# Matching an acidic helix: binder mutations against a ferredoxin-type domain

The target is a 2Fe-2S ferredoxin-type domain-containing protein from Nitrospirota.

Target sequence: MSKKKVSVTFQPQNIIAEGEEGDSILNIAIEHDIPLDHNCGGNCACTTCHVIVKKGMESLSGIDEDEEDMLDKAKDLTLTSRLGCQAHVYGDVIVEIPGK

Starting binder sequence: GQRFRMLDPNGRPAGNIIAELIEYAMPHIIIARDIDTGAIYAARLLKSGRYRVREAEGVSEAERERARRYFLVRLN

This is the structural model for those sequences.
Amino acid sequence: MSKKKVSVTFQPQNIIAEGEEGDSILNIAIEHDIPLDHNCGGNCACTTCHVIVKKGMESLSGIDEDEEDMLDKAKDLTLTSRLGCQAHVYGDVIVEIPGK
Amino acid sequence: GQRFRMLDPNGRPAGNIIAELIEYAMPHIIIARDIDTGAIYAARLLKSGRYRVREAEGVSEAERERARRYFLVRLN
Repeated sequence: MSKKKVSVTFQPQNIIAEGEEGDSILNIAIEHDIPLDHNCGGNCACTTCHVIVKKGMESLSGIDEDEEDMLDKAKDLTLTSRLGCQAHVYGDVIVEIPGK
Repeated sequence: GQRFRMLDPNGRPAGNIIAELIEYAMPHIIIARDIDTGAIYAARLLKSGRYRVREAEGVSEAERERARRYFLVRLN
């Protein structure tokens, strides 16, 4: 099956960024010049790519314990927080970049 | 209803805590209530099939912090 297009809406800017199925939220943000920090280069070694999923959680790749453990260190952690470098997109999602 | 056993970070039973599903707050996030004390837990589904506890209500502050490292595992 060929890869299909997906979208990530970034809040609070309300920018709709198109990507391909399987792209990480971070990859899509970088490709669209959206200011999502990623101090560790997307290696799940920091929390600067922290996003809050507002809609479409079921369209993101599953979360494992390593990501959950890293998220415990994040400021303003929520129930739907993910690390943008670890969350891969398979449908349309809406995320908020905390602190923006 | 659906019930869960609570496990500590080492995968061992956290006392005899059994929680019953109240609702799915969002896809992959459950709200469950301790059948004995009424404490409320919010937990998120991991790839492993276990739910990592993220929030707890109706427990002491110390218990709330410890619970964030606990898991809920389906009993049925």

Every structure and every outcome described here was computed from modelled interfaces, not measured in a laboratory.

## Strand 4 and the outer helix

The first mutant carried Leu46His, judged against the starting design. Leu46 sits on the binder's strand 4, where it packed against Glu65 and Glu68, two acidic residues on a target helix. Predicted affinity rose, and His46 entered the working design. The histidine still packed on both glutamates, reached the target's Ile63 as well, and formed a hydrogen bond with Glu68. Elsewhere, the binder's Ile29 gained packing on Met57. A likely reason is that histidine can hydrogen-bond to an acid, which leucine cannot.

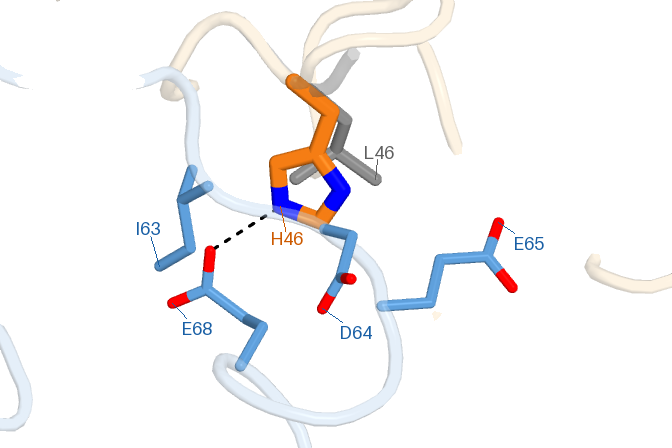
Close-up of Leu46His beside the target's Ile63, Asp64, Glu65 and Glu68, with the old side chain in gray, the new one in orange and the target's residues in blue. Throughout, dashed lines are the polar contacts of just the one model drawn; the text follows the consensus of the predictions, so the two can differ.

The next mutation was Arg69Phe, on the binder's helix 1. In the working design, the binder's Arg69 formed a salt bridge with the target's Asp69. The mutant came out far behind in the prediction and was dropped. The model no longer placed the binder with any confidence, so there were no new contacts to read. Phenylalanine both removes the positive charge and adds a bulky aromatic ring, and this mutant alone could not show which mattered.

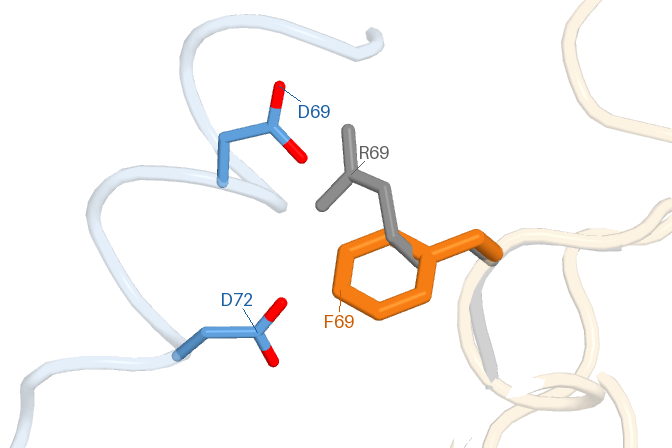
Close-up of Arg69Phe, with the mutant laid onto the earlier design's pose and the target's Asp69 and Asp72 drawn.

Arg69Ile tested the same position, again replacing the arginine that paired with the target's Asp69. This time predicted affinity held about level, and the working design stayed as it was. Ile69 made no lasting contact with the target, and Ile29 lost its packing on Met57. Since isoleucine also lacks the charge, losing the salt bridge does not by itself account for the collapse with phenylalanine; the aromatic bulk is the likelier culprit.

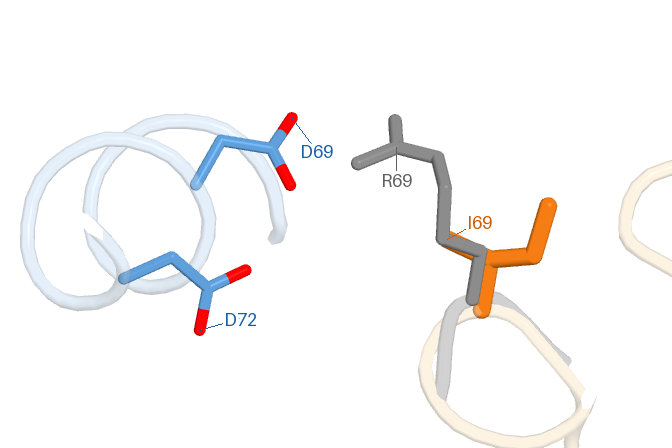
Close-up of Arg69Ile, with the target's Asp69 and Asp72 drawn.

## Arg54 and the loop at His28

A double mutant followed, His28Lys + Arg54Asn. His28, in a loop, packed on the target's Glu58. Arg54, on strand 5, packed on Glu68 and Leu79 and formed salt bridges with Glu68 and Asp72. The pair was computed to be unfavorable and was not kept. Neither new side chain held a stable contact, and the binder settled into a different pose. Asparagine has no charge with which to replace the lost salt bridges, but with two mutations made together the blame could not be assigned.

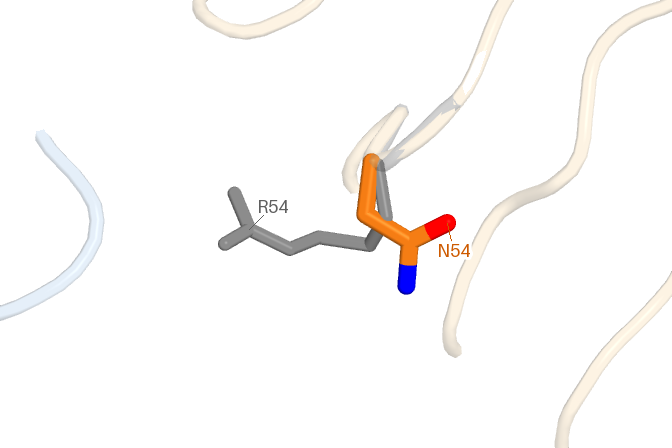
Close-up of Arg54Asn in the double mutant with His28Lys, with the old binder laid onto the new pose and no target residue close enough to be drawn.

Arg54Tyr then changed position 54 alone, putting a large aromatic side chain in place of the arginine that had bridged Glu68 and Asp72. Predicted affinity fell sharply, so Arg54 remained. No trustworthy placement of the mutant emerged. Tyrosine can pack and hydrogen-bond, but it carries no positive charge to answer two acids, which probably counted against it.

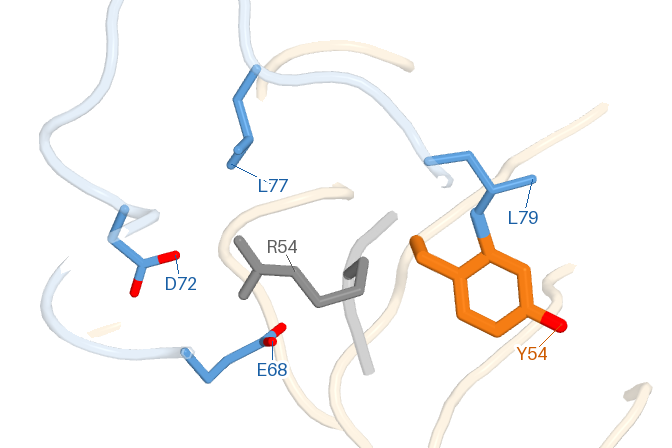
Close-up of Arg54Tyr, with the target's Glu68, Asp72, Leu77 and Leu79 drawn.

Arg54Asn was also examined without any change at His28, so the same packing and salt bridges were at stake. It too came out behind in the prediction, and the working design was unchanged. As in the double mutant, the pose shifted and Asn54 found no stable partner on the target. Asn54 was therefore enough to bring a loss on its own, in keeping with a need for positive charge here, while the effect of Lys28 remained unknown.

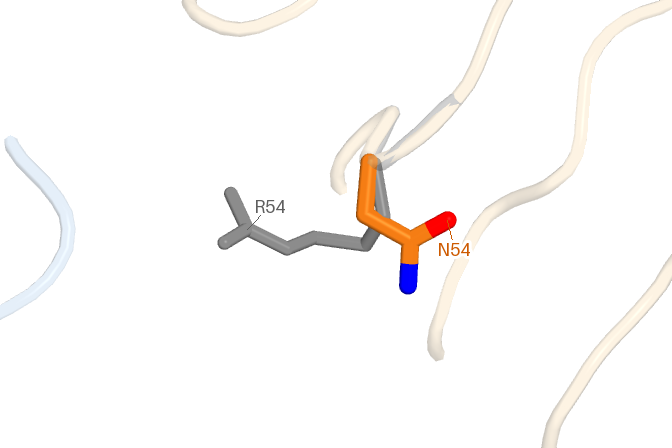
Close-up of Arg54Asn alone, with the old binder laid onto the new pose and no target residue close enough to be drawn.

## Position 46 and the neighboring strands

His46Tyr returned to strand 4, where His46 packed on Ile63, Glu65 and Glu68 and hydrogen-bonded to Glu68. The mutant was computed to be strongly unfavorable, and His46 stayed. The modelled interface was too uncertain to interpret. Tyrosine can also form hydrogen bonds, so polarity alone does not seem to be enough; its greater size may be what this spot could not accept.

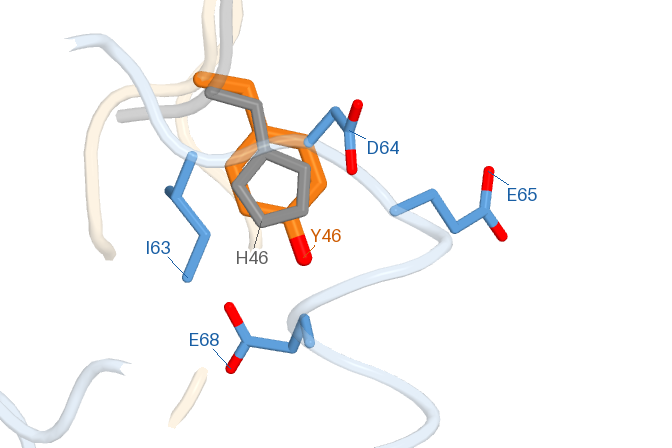
Close-up of His46Tyr, with the target's Ile63, Asp64, Glu65 and Glu68 drawn.

The next mutant combined His46Leu + Lys47Gly. The first mutation restored the starting design's leucine. The second altered a loop residue that packed on the target's Gly62 and Ile63 and shared a backbone-to-backbone hydrogen bond with Ile63. Predicted affinity dropped a long way, and neither mutation was kept. Once more the model offered no dependable pose. Leucine at 46 had already ranked below histidine, but by a smaller margin, so Gly47, which has no side chain to pack, probably added to the damage.

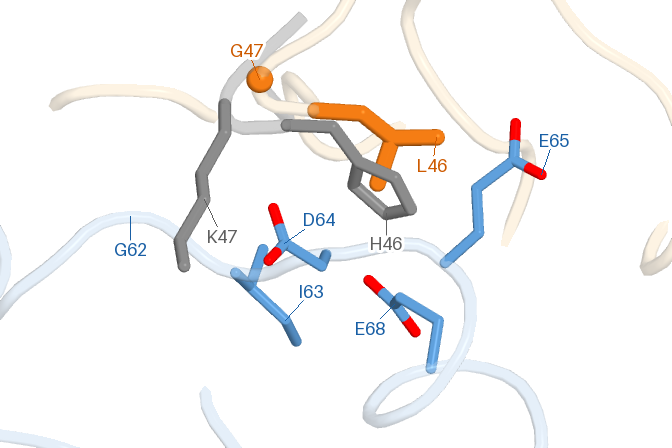
Close-up of His46Leu + Lys47Gly, with the target's Gly62, Ile63, Asp64, Glu65 and Glu68 drawn.

Another pair, His28Phe + Phe71Arg, changed two separate contacts: His28 on the target's Glu58, and Phe71, on strand 6, packed against Glu65. The prediction showed essentially no difference, and the working design was retained. Phe28 packed on both Met57 and Glu58, while Arg71 formed a salt bridge with Glu65. Both replacements found plausible partners, yet the pair brought no net gain, and the separate effects could not be told apart.

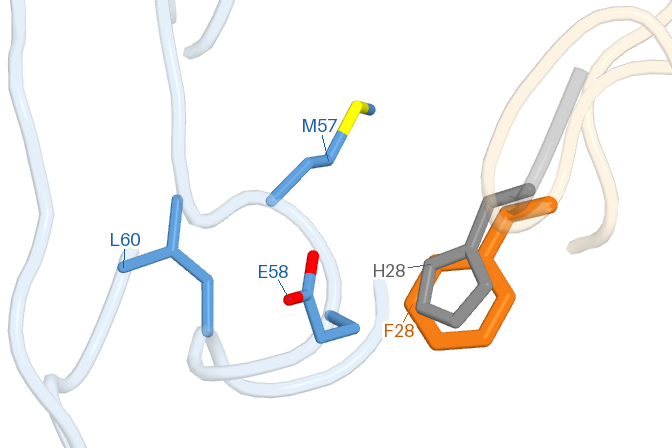
Close-up of His28Phe from the double mutant with Phe71Arg, with the target's Met57, Glu58 and Leu60 drawn.

Ile29Thr altered strand 3, where Ile29 packed on the target's Met57 and Leu79. The mutant fell far behind in the prediction and was set aside. It had no reliable modelled pose. Threonine is smaller and more polar, so it was probably a poor substitute against two hydrophobic partners.

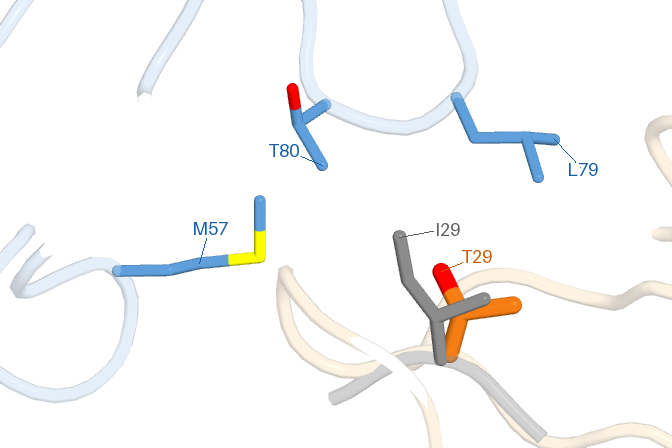
Close-up of Ile29Thr, with the mutant laid onto the earlier design's pose and the target's Met57, Leu79 and Thr80 drawn.

## Strand 5, the loops and strand 6

Val53Ile changed a strand 5 residue that had no stable contact with the target. The mutant came out ahead in the prediction, and Ile53 joined the working design. The new side chain did not touch the target steadily either, so the contacts do not explain the gain.

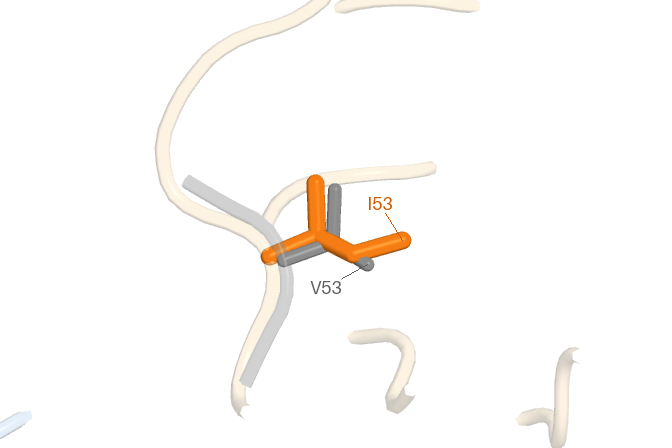
Close-up of Val53Ile, with no target residue close enough to be drawn.

Pro27Leu affected a loop residue that packed on the target's Glu58. Predicted affinity fell, and Pro27 was kept. Leu27 still packed on Glu58, while the salt bridge to Glu65 passed from the binder's Arg50 to its Arg52. With so little lost in the contacts, one possible cause is that leucine gives up the stiffness proline lends to a loop.

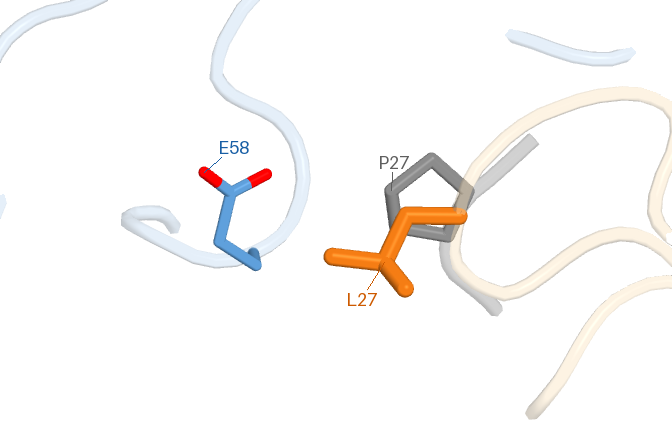
Close-up of Pro27Leu, with the target's Glu58 drawn.

Phe71Leu tested strand 6, where Phe71 packed on the target's Glu65. This mutant was computed to be unfavorable, leaving the working design as it stood. Leu71 only grazed Glu65, and His28 lost its packing on Glu58. The smaller, non-aromatic side chain probably offered less surface to the glutamate.

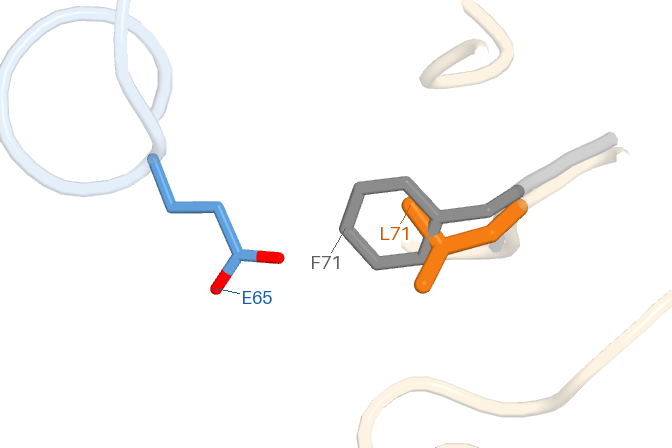
Close-up of Phe71Leu, with the target's Glu65 drawn.

Pro9Arg + Phe71His came next. Pro9, in a loop, had no stable target contact, and Phe71 still packed on Glu65. Predicted affinity rose, and both mutations were carried forward. Arg9 made no lasting contact, but His71 hydrogen-bonded to Glu65. His46 also gained a hydrogen bond to Glu65, His28 packed on Met57, and Lys47 packed on Ile63, while Arg50 lost its salt bridge with Glu65. A polar ring at 71 plausibly suits an acid, though the share owed to Arg9 is unknown.

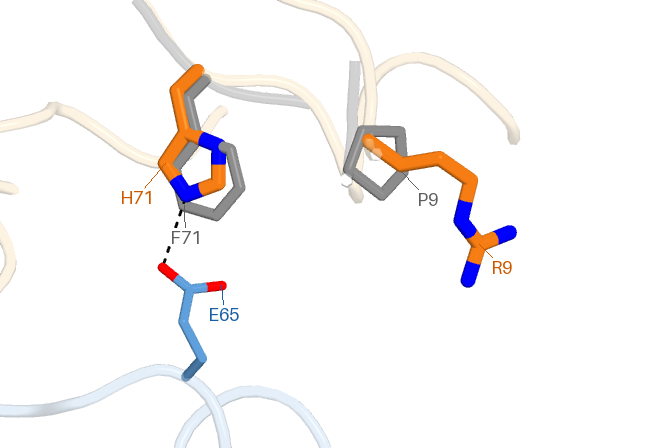
Close-up of Phe71His + Pro9Arg, with the target's Glu65 drawn.

His71Tyr then replaced the histidine that hydrogen-bonded to Glu65. The prediction favored the mutant, and Tyr71 became part of the working design. Tyr71 kept a hydrogen bond to Glu65, and Arg9 now packed on that residue and formed salt bridges with Glu65 and Asp69. In exchange, His46 lost its contacts with Glu65, and Lys47 its packing on Ile63. The new charge pairing by Arg9 probably outweighed those losses.

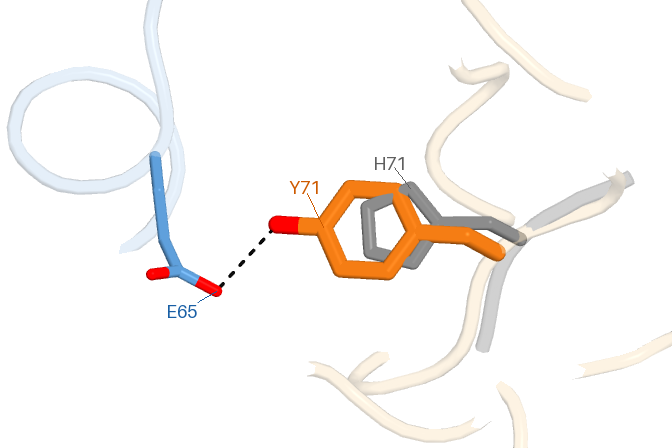
Close-up of His71Tyr, with the target's Glu65 drawn.

## The basic side chains facing the helix

Arg52Asp reversed a charge on strand 5. Arg52 packed on the target's Glu68 and formed salt bridges with Asp69 and Asp72. Predicted affinity fell steeply, and Arg52 was retained. No confident interface was left to describe. A negative side chain among acids would be expected to repel them.

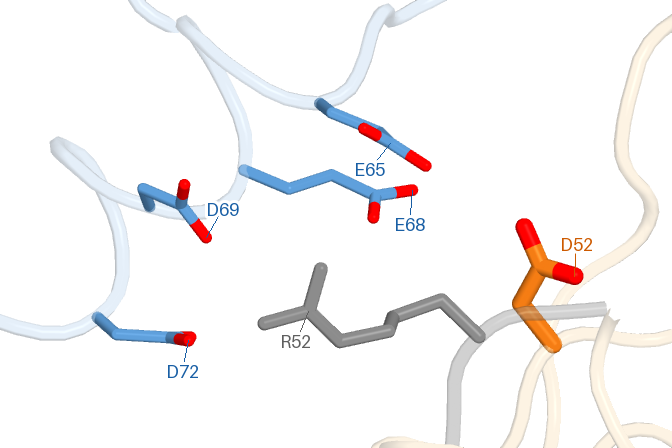
Close-up of Arg52Asp, with the target's Glu65, Glu68, Asp69 and Asp72 drawn.

Arg69Tyr revisited helix 1. By this stage the binder's Arg69 no longer had a stable target contact. Even so, the mutant landed far behind in the prediction and was discarded. Tyr69 made only a marginal contact with Asp72, and His46 lost its packing on Asp64. Those changes look too small to explain the drop, but it matches the result with phenylalanine and contrasts with isoleucine, again suggesting that an aromatic ring fits poorly here.

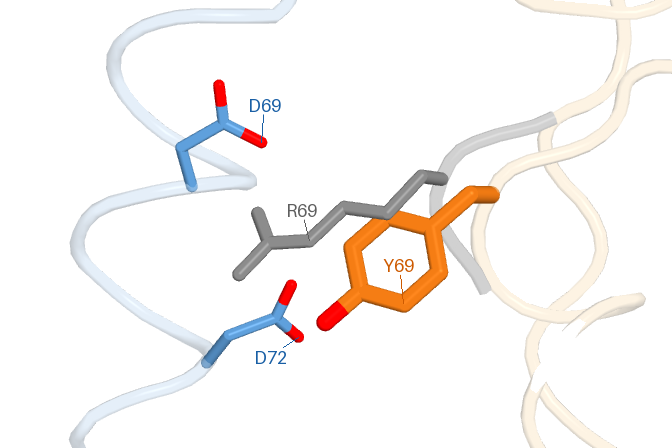
Close-up of Arg69Tyr, with the target's Asp69 and Asp72 drawn.

Arg44Gln changed a strand 4 residue with several roles: Arg44 packed on Ile63, formed a salt bridge with Glu68, and used its side chain to hydrogen-bond to the backbone of Leu79 and Ser81. The mutation was computed to be highly unfavorable, and Arg44 stayed. Gln44 packed on Met57 and kept only the hydrogen bond to the backbone of Leu79. Around it, Ile29 gained Met57, Arg50 a salt bridge with Glu65, and Arg54 a hydrogen bond to the backbone of Thr78, but Arg54 lost its salt bridge with Asp72 and His46 its packing on Asp64. Neutral glutamine cannot replace arginine's charge pairing, and the new contacts evidently did not compensate.

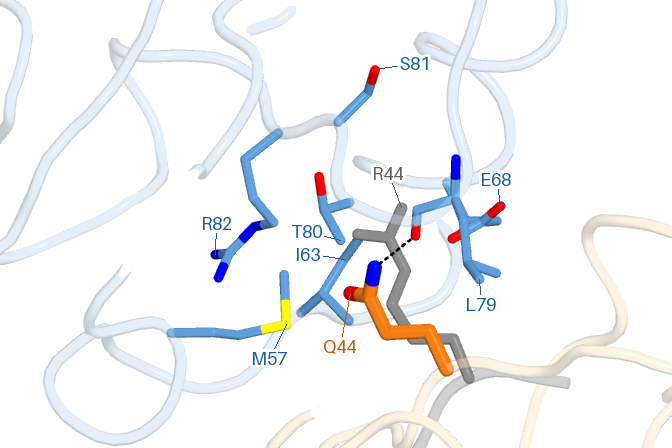
Close-up of Arg44Gln, with the target's Met57, Ile63, Glu68, Leu79, Thr80, Ser81 and Arg82 drawn.

## What this target wants from a binder

The best design overall was the one carrying Pro9Arg, Leu46His, Val53Ile and Phe71Tyr. Its predicted affinity was far above that of the starting design, with a confident modelled interface.

Best binder sequence: GQRFRMLDRNGRPAGNIIAELIEYAMPHIIIARDIDTGAIYAARLHKSGRYRIREAEGVSEAERERARRYYLVRLN

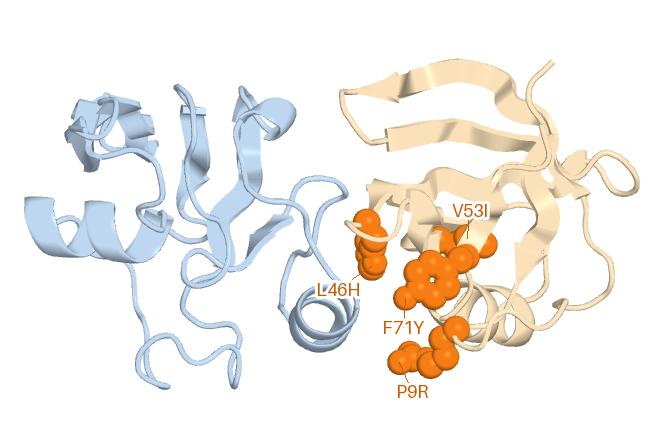
The whole complex of the best design, with the target in pale blue, the binder in pale orange, and the side chains that differ from the starting design as orange spheres.

The predictions favor a binder that answers the target's acidic helix, Glu65, Glu68, Asp69 and Asp72, with positive charge. Arg44, Arg52 and Arg54 carry much of that work. Neutral replacements at 44 and 54 lost ground, as did a negative one at 52, where no neutral side chain was tried. Arg9 appears to help once Tyr71 is present, though it was never tested alone.

Position 46 favors histidine over both leucine and tyrosine, so a polar side chain of moderate size looks best. At 71, an aromatic side chain that can also hydrogen-bond to Glu65 seems most suitable: tyrosine ranked above histidine, and leucine below phenylalanine. Arginine there was tried only alongside Phe28, with no net change.

Beside the helix, position 29 needs a hydrophobic side chain for Leu79 and, in some models, Met57. Pro27 is better kept than replaced by leucine, and Lys47 is probably better kept than replaced by glycine. Position 28 remains unsettled, because it was changed only in combination. Ile53 is favored for reasons the contacts do not reveal.

The clearest things to avoid are negative charge facing the acidic helix, loss of the arginines at 44 and 54, a polar threonine at 29, and aromatic rings at 69, where isoleucine was tolerated.